An aspartate stands out in this site on the Cyclophilin TM1367-like domain-containing protein from a Candidatus Bathyarchaeota archaeon, offering a negative charge among mostly uncharged strand and loop residues. The binder is a 115-residue nanobody, and both chains are numbered sequentially. Every structure and outcome here is computed, and no binding has been measured.

Target: MSMDEFEIKIVSEGEELGRFIVKRGFSPRVFHALSNLLPKVGVVSIGNTYVCLNIGLKMGVEKFATDASMGDVGYSPYFQGLVFFTSASSEECRLIRTALIGRMLTPVERLKSLKDGAVVSVLRC

Starting binder: QLQLVESGGGLVQAGGSMRLSCAASRNIEYYQMGWHRQAPGKQRELVAKIIVELPDYADSVKGRFTISRDNTKNTVYLQMNSLKVEDTAVYYCAARLFGEPSWYWGQGTQVTVSS

Backbone model:
Amino acid sequence: MSMDEFEIKIVSEGEELGRFIVKRGFSPRVFHALSNLLPKVGVVSIGNTYVCLNIGLKMGVEKFATDASMGDVGYSPYFQGLVFFTSASSEECRLIRTALIGRMLTPVERLKSLKDGAVVSVLRC
Amino acid sequence: QLQLVESGGGLVQAGGSMRLSCAASRNIEYYQMGWHRQAPGKQRELVAKIIVELPDYADSVKGRFTISRDNTKNTVYLQMNSLKVEDTAVYYCAARLFGEPSWYWGQGTQVTVSS
Repeated sequence: MSMDEFEIKIVSEGEELGRFIVKRGFSPRVFHALSNLLPKVGVVSIGNTYVCLNIGLKMGVEKFATDASMGDVGYSPYFQGLVFFTSASSEECRLIRTALIGRMLTPVERLKSLKDGAVVSVLRC
Repeated sequence: QLQLVESGGGLVQAGGSMRLSCAASRNIEYYQMGWHRQAPGKQRELVAKIIVELPDYADSVKGRFTISRDNTKNTVYLQMNSLKVEDTAVYYCAARLFGEPSWYWGQGTQVTVSS
């Protein structure tokens, strides 16, 4: 595992739906927590501009983003989980209290096949 | 255990309006709330959901229906305008706590739109 970044994959029913990279420089506290937490089960919530995986990660963050772009990955203390932006987001990004943590490595649109309440696996690569 | 009770359904003429209410038995702040409907012979379908304070709608009702919530009253509303005969269905309130896969459902309220 790199000291500055690592990869995470999202798996539903044996199929990999996406990968993303988490970078220490975005949010060092979230980076550290994730490096020690996984694997986890994530419960899906679908917003207008995002897919969220509630993984039960309860922690404070250093800085909240005011905006997010398609493919940005964040952490929301409100959802206690990971947020994957499927389009540009400003109002939703702020309302769910997003700290940016990384970027998708695969098309984020693949996550749109998930439904509210679905359960997925979140694993280090 | 969360209990949901719908009210406000009934008979309405096409082009009319109706407001449904869903009373929850406890605080709903950290719940995804929604309305689903089931027409005779069809599968239950999502009509509207609200996460935090931002709504999302099925294409068939966009621009005509409005979902809202009042967390201080533990209540969710569905304002239905410009009603069509195809909106005839049993409407169910649904709730899911963030982080839990399980859904809670109300008993449903009948909405009948006559031409």

Swaps always name binder residues. Each design modifies the incumbent, the best so far, and its swaps carry forward only if it takes that place.

What does p.Arg96Gln/p.Pro101Asp do? Binder Arg96 hydrogen-bonds to target Ser45 and the Val44 backbone and forms a salt bridge with Asp116, while binder Pro101 rests on target Val119. Predicted binding is weaker. No reliable pose emerges, perhaps because the swaps remove a positive charge and add a negative one near the target aspartate.

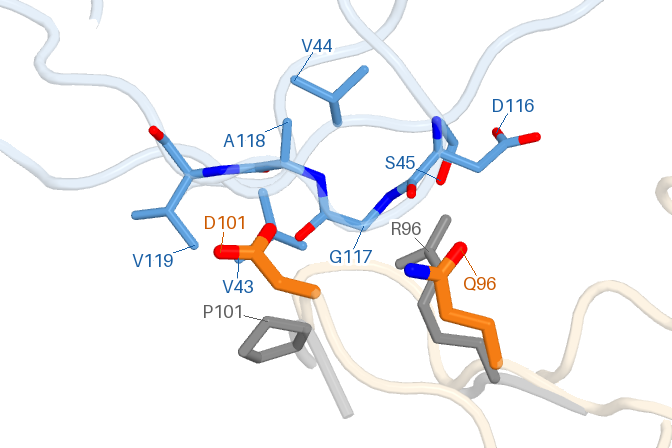
The swaps p.Arg96Gln/p.Pro101Asp on the earlier pose near target Ser45, Asp116 and Val119, with old side chains gray, new ones orange and target residues blue. Each close-up shows one of several predicted models, with close polar atoms joined by dashes; only those that persist from model to model count as bonds in the text.

How does p.Pro55Leu/p.Phe98Pro/p.Pro101Leu fare? Binder Pro55 makes a backbone hydrogen bond to target Asn48, Phe98 meets target Tyr78 and Phe79, and Pro101 meets target Val119. The calculation disfavors this design. Its placement is uncertain, and no single swap can be blamed.

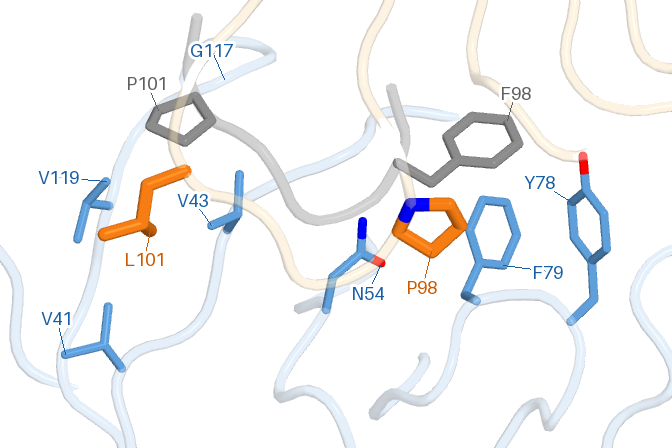
The swaps p.Phe98Pro/p.Pro101Leu near target Tyr78, Phe79 and Val119.

What about p.Val52Leu, in CDR2? The valine lies against target Tyr78. The design comes out far ahead in the prediction and becomes the incumbent. Leucine instead reaches target Leu95 and Ile96, so its extra carbon probably helps bury that hydrophobic patch.

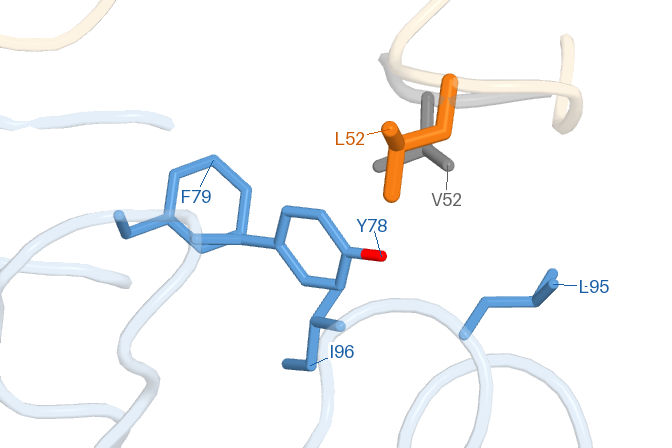
The swap p.Val52Leu among target Tyr78, Phe79, Leu95 and Ile96.

What follows from p.Phe98Pro/p.Gly99Ser/p.Pro101Ala, all in CDR3? Binder Phe98 now contacts target Phe79, Gly99 grazes target Val43 and Asn54, and Pro101 covers target Val43 and Val119. The predicted effect is negative. Pro98 and Ser99 keep their partners, but Ala101 only skims the surface, and binder Gln32, Ile51 and Leu52 each lose some packing. A reshaped loop may loosen the wider interface.

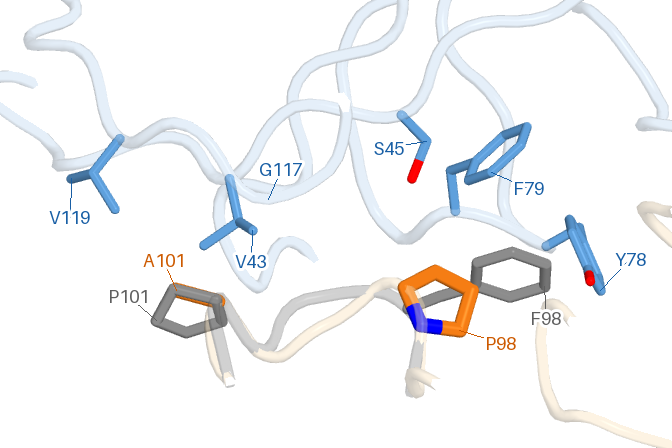
The swaps p.Phe98Pro/p.Pro101Ala near target Val43, Phe79 and Val119.

Where does p.Ile51Met/p.Asp56Asn rank? In CDR2, Ile51 leans on target Phe79 and Asp56 brushes target Asn48. The pair is inferior by the score. Yet Met51 adds target Tyr50, Asn56 hydrogen-bonds to target Asn48, and Leu52 gains target Phe79, so the contacts do not explain the result.

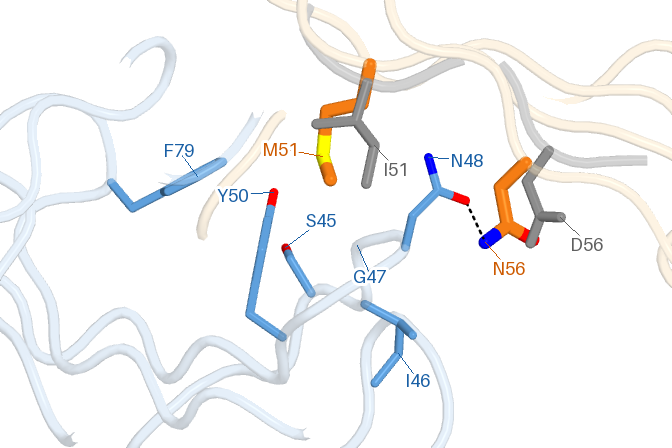
The swaps p.Ile51Met/p.Asp56Asn beside target Asn48, Tyr50 and Phe79.

What happens with p.Pro55Ala/p.Arg96Glu? The proline's backbone bonds to target Asn48, and the arginine engages target Val44, Ser45, Asp116 and Gly117. Predicted binding is much weaker, with no dependable pose. Glutamate would plausibly repel target Asp116, though losing the proline may also count.

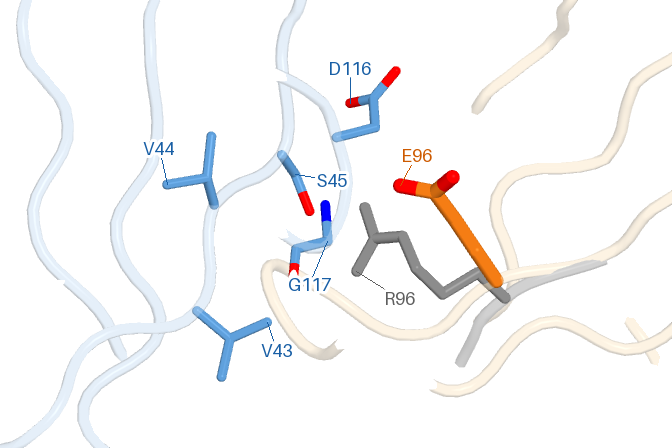
The swap p.Arg96Glu on the earlier pose, by target Val44, Ser45 and Asp116.

How does p.Lys49Trp/p.Gly99Met compare? Lys49, in CDR2, bonds to the backbone of target Ile46 and pairs with target Asp116, while Gly99 skims target Val43 and Asn54. The calculation strongly disfavors the design and cannot place it with confidence. Tryptophan cannot supply the salt bridge, and either bulky newcomer may crowd the site.

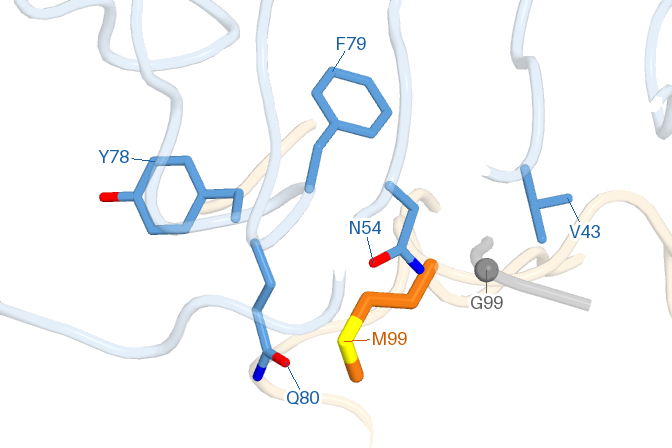
The swap p.Gly99Met near target Val43, Asn54 and Phe79.

What does p.Asp56Tyr do? The aspartate has only marginal contact with target Asn48. This design comes out behind in the prediction. Tyrosine scarcely reaches that asparagine either, and binder Gln32 stops packing against target Asp116, so the ring seems to add little here.

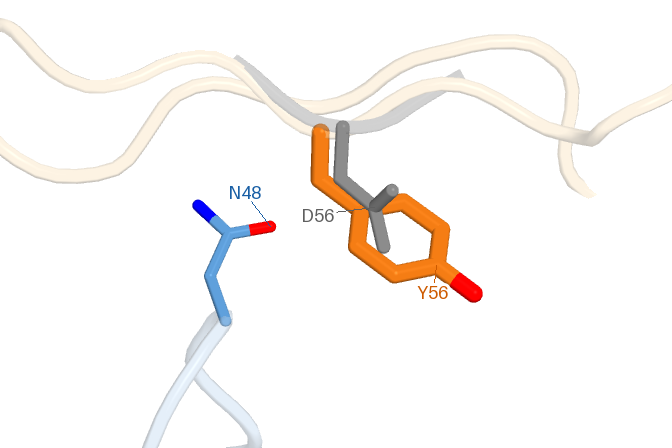
The swap p.Asp56Tyr beside target Asn48.

And p.Pro101Met? The proline sits against target Val43 and Val119. The predicted effect is strongly negative. Methionine retains only Val119, and a long, flexible side chain may fit poorly against these strands.

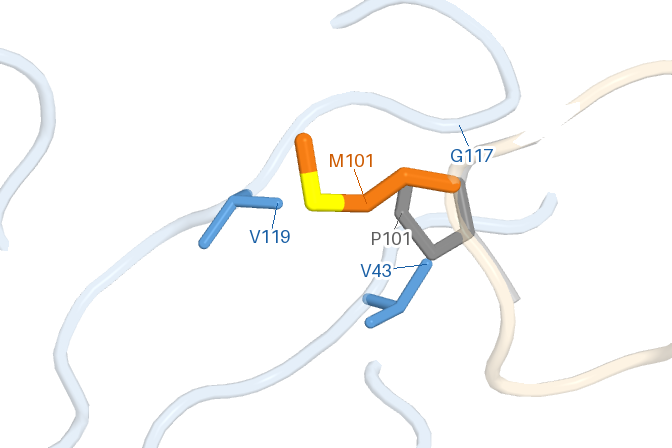
The swap p.Pro101Met with target Val43, Gly117 and Val119.

What comes of p.Pro55Thr? The proline bonds to target Asn48 through its backbone. The design is far inferior by the score and has no settled pose. Threonine could in principle make a backbone bond too, which suggests that proline's ring matters for shaping CDR2.

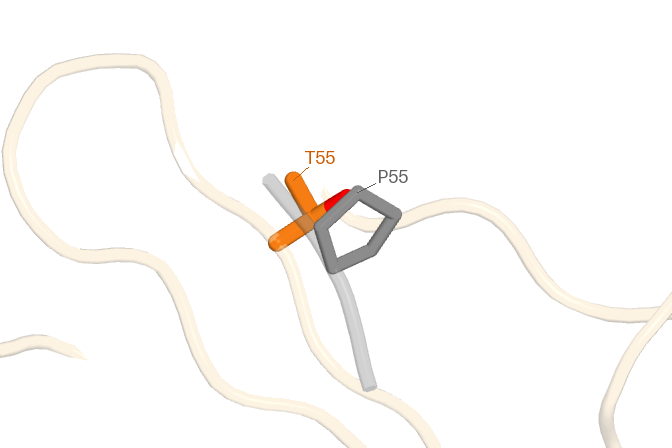
The swap p.Pro55Thr, with no target residue near enough to draw.

How does p.Ile51Met/p.Leu54His/p.Phe98Trp fare? Binder Ile51 and Phe98 both touch target Phe79, and Leu54 lies along target Glu91, Glu92 and Leu95. Predicted binding is far weaker, and the pose is unresolved. Crowding around Phe79 or a more polar group beside Leu95 could be responsible.

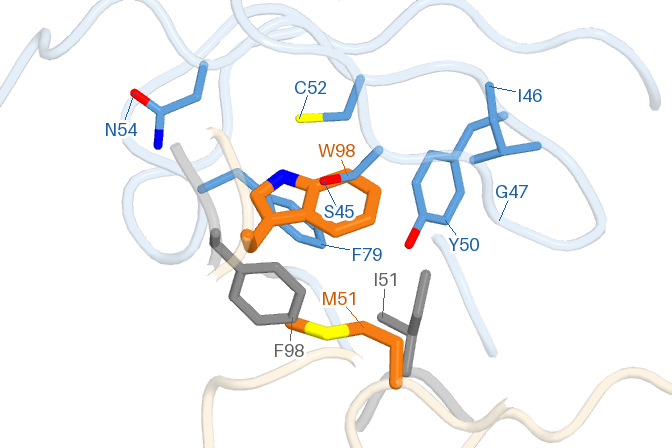
The swaps p.Ile51Met/p.Phe98Trp on the earlier pose, near target Tyr50 and Phe79.

What about p.Pro55Ser? The proline's contact is again the backbone bond to target Asn48. The design falls far behind in the prediction, without a trustworthy pose. Serine is small, so lost rigidity is a likelier cause than crowding.

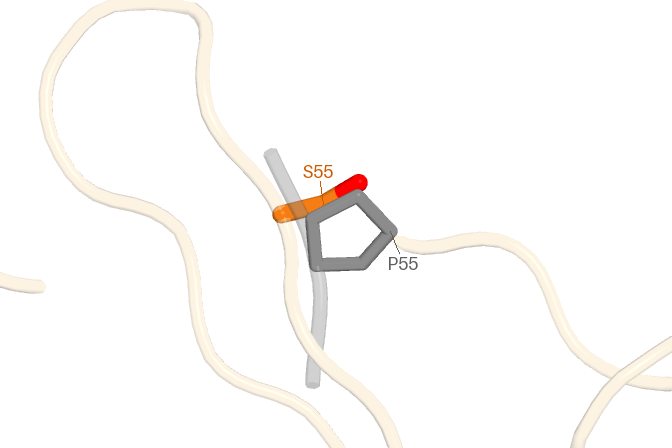
The swap p.Pro55Ser, with no target residue within drawing range.

Where does p.Ile51Thr/p.Leu52Thr/p.Phe98Asn land? Binder Ile51 and Phe98 meet target Phe79, and Leu52 meets target Leu95 and Ile96. It is heavily disfavored by the calculation. No clear pose remains, probably because polar side chains suit these hydrophobic partners poorly.

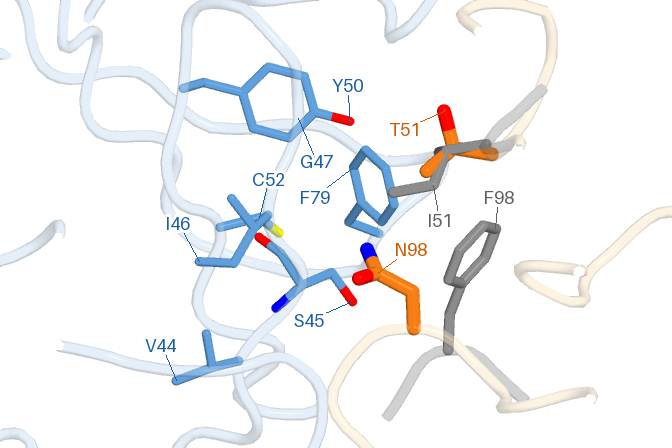
The swaps p.Ile51Thr/p.Phe98Asn on the earlier pose, near target Ile46, Tyr50 and Phe79.

What is the effect of p.Lys49Gln/p.Leu52Phe/p.Phe98Leu? The lysine engages target Ile46 and Asp116, the leucine target Leu95 and Ile96, and the phenylalanine target Phe79. The predicted effect is sharply negative, leaving the placement in doubt. Lost charge and altered hydrophobic shapes may both contribute.

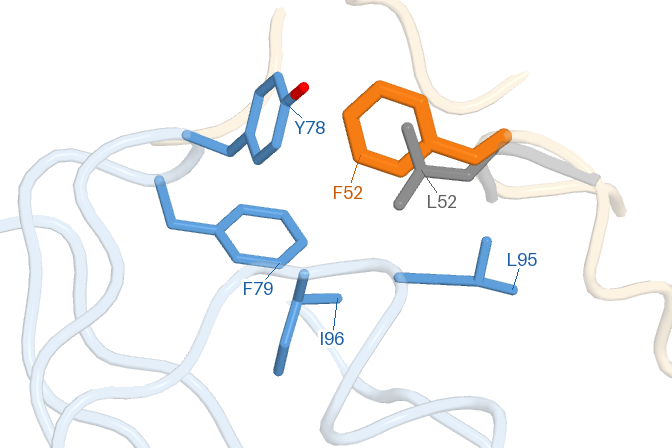
The swap p.Leu52Phe on the earlier pose, among target Tyr78, Phe79, Leu95 and Ile96.

What does p.Gln32Val do in CDR1? The glutamine rests against target Asp116 and hydrogen-bonds to it. Predicted binding is much weaker. Valine hardly reaches target Ser45 and Asp116, and binder Arg96 also loses its packing on that aspartate. The carboxylate apparently needs a hydrogen-bond donor of sufficient length here.

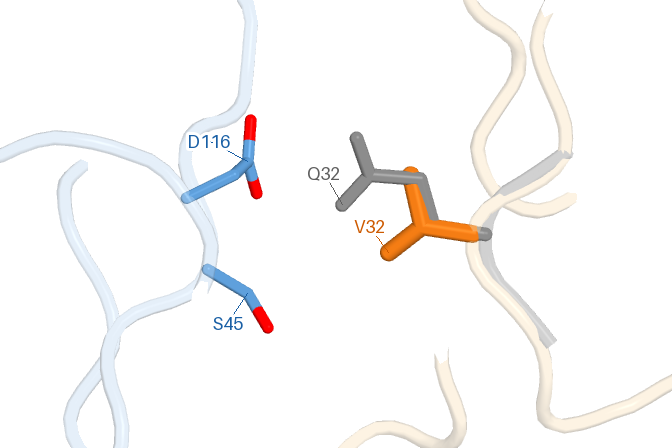
The swap p.Gln32Val beside target Ser45 and Asp116.

How does p.Asp56Tyr/p.Gly99Ser compare? The aspartate grazes target Asn48, and the glycine grazes target Val43 and Asn54. The pair is superior by the score and joins Leu52 in the new incumbent. Tyr56 now lies across target Ile46, Gly47 and Asn48, Ser99 stays peripheral, and binder Gln32 loses its packing on target Asp116. Since tyrosine alone is disfavored, serine appears to help in this setting, perhaps by restraining CDR3, though its own contacts do not show how.

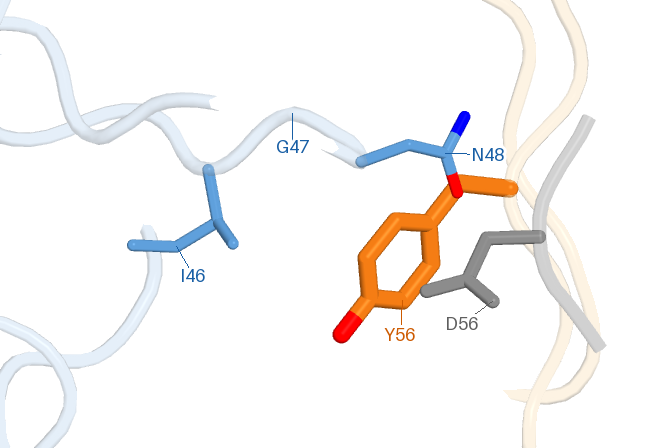
The swap p.Asp56Tyr with target Ile46, Gly47 and Asn48.

What follows from p.Leu52Ala/p.Arg96Lys/p.Trp103Asp? Binder Leu52 touches target Tyr78, Leu95 and Ile96, Arg96 bonds to target Val44, Ser45 and Asp116, and Trp103 in CDR3 brushes that aspartate. The design comes out far behind in the prediction. The pose shifts, Ala52 keeps only target Tyr78, and neither Lys96 nor Asp103 holds a steady contact. CDR1 gains packing around target Tyr78, while binder Lys49 loses its bond to target Ile46. Lysine probably cannot reproduce arginine's spread of hydrogen bonds, and the new aspartate may be repelled by the target's.

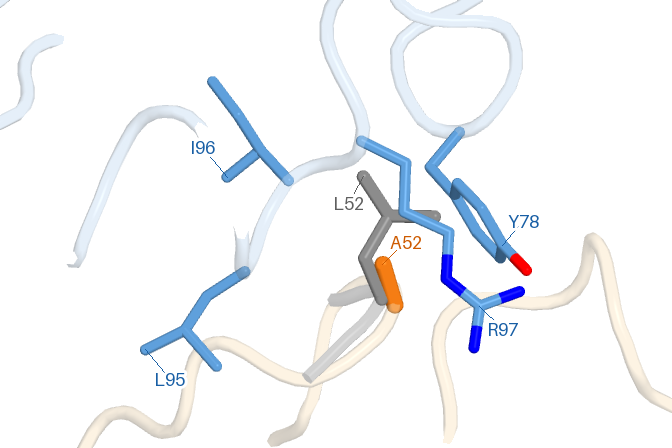
The swap p.Leu52Ala, with the old binder laid onto the new pose, near target Tyr78, Leu95 and Ile96.

What happens with p.Leu52Ala/p.Tyr56Asn/p.Pro101Ser? The leucine contacts target Tyr78, Leu95 and Ile96, the tyrosine spans target Ile46 to Asn48, and the proline meets target Gly117 and Val119. The calculation favors this design, making it the incumbent. Ala52 touches target Tyr78, Asn56 hydrogen-bonds to target Asn48, and Ser101 rests on target Gly117. Binder Glu29 and Tyr30 gain contacts with target Tyr78, and Gln32 regains its packing on target Asp116, although Arg96 loses its salt bridge. Closer seating of CDR1 may explain the gain, but no one swap can take the credit.

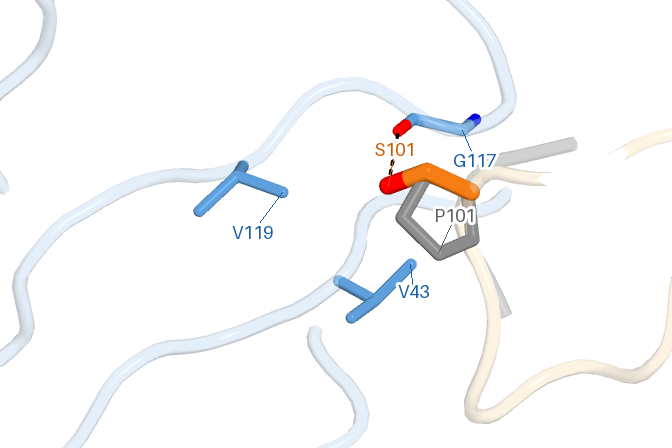
The swap p.Pro101Ser near target Val43, Gly117 and Val119.

That design is the best overall. It differs from the start by p.Val52Ala/p.Asp56Asn/p.Gly99Ser/p.Pro101Ser, has a confidently modelled interface, and comes out far ahead of the start in the prediction.

Final binder: QLQLVESGGGLVQAGGSMRLSCAASRNIEYYQMGWHRQAPGKQRELVAKIIAELPNYADSVKGRFTISRDNTKNTVYLQMNSLKVEDTAVYYCAARLFSESSWYWGQGTQVTVSS

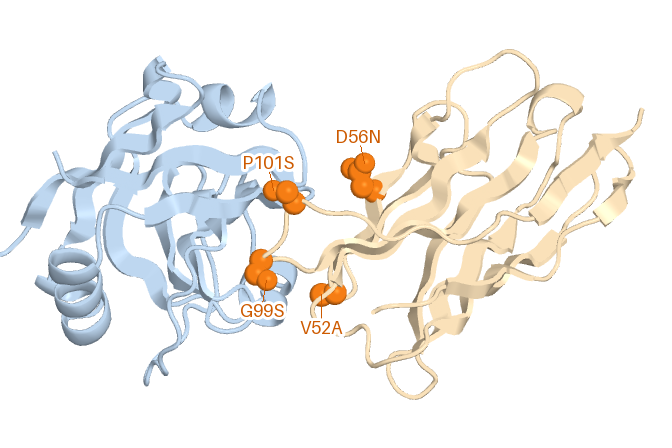
The whole final complex, with the target pale blue, the binder pale orange and side chains that differ from the start as orange spheres.

The predictions favor a binder that meets target Asp116 and the Val44 to Ile46 strand with long hydrogen-bond donors and positive charge: Gln32, Lys49 and Arg96. Only the glutamine is tested alone, but every design replacing any of them ranks lower. The arginine keeps its hydrogen bonds in the best design even without its salt bridge. Around target Tyr78, Phe79 and Leu95, the preference is for hydrophobic or aromatic binder residues, namely Tyr30, Ile51, Leu54 and Phe98, with Pro55 probably holding CDR2 in shape.

Other binder positions depend on their company. Position 52 does well with leucine, or with alanine alongside Asn56 and Ser101. Position 56 can offer target Asn48 either a tyrosine ring or an asparagine hydrogen bond, each favored only in designs carrying Ser99. The predictions argue against acidic residues near target Asp116, polar replacements facing target Phe79, long side chains at binder position 101, and replacing binder Pro55.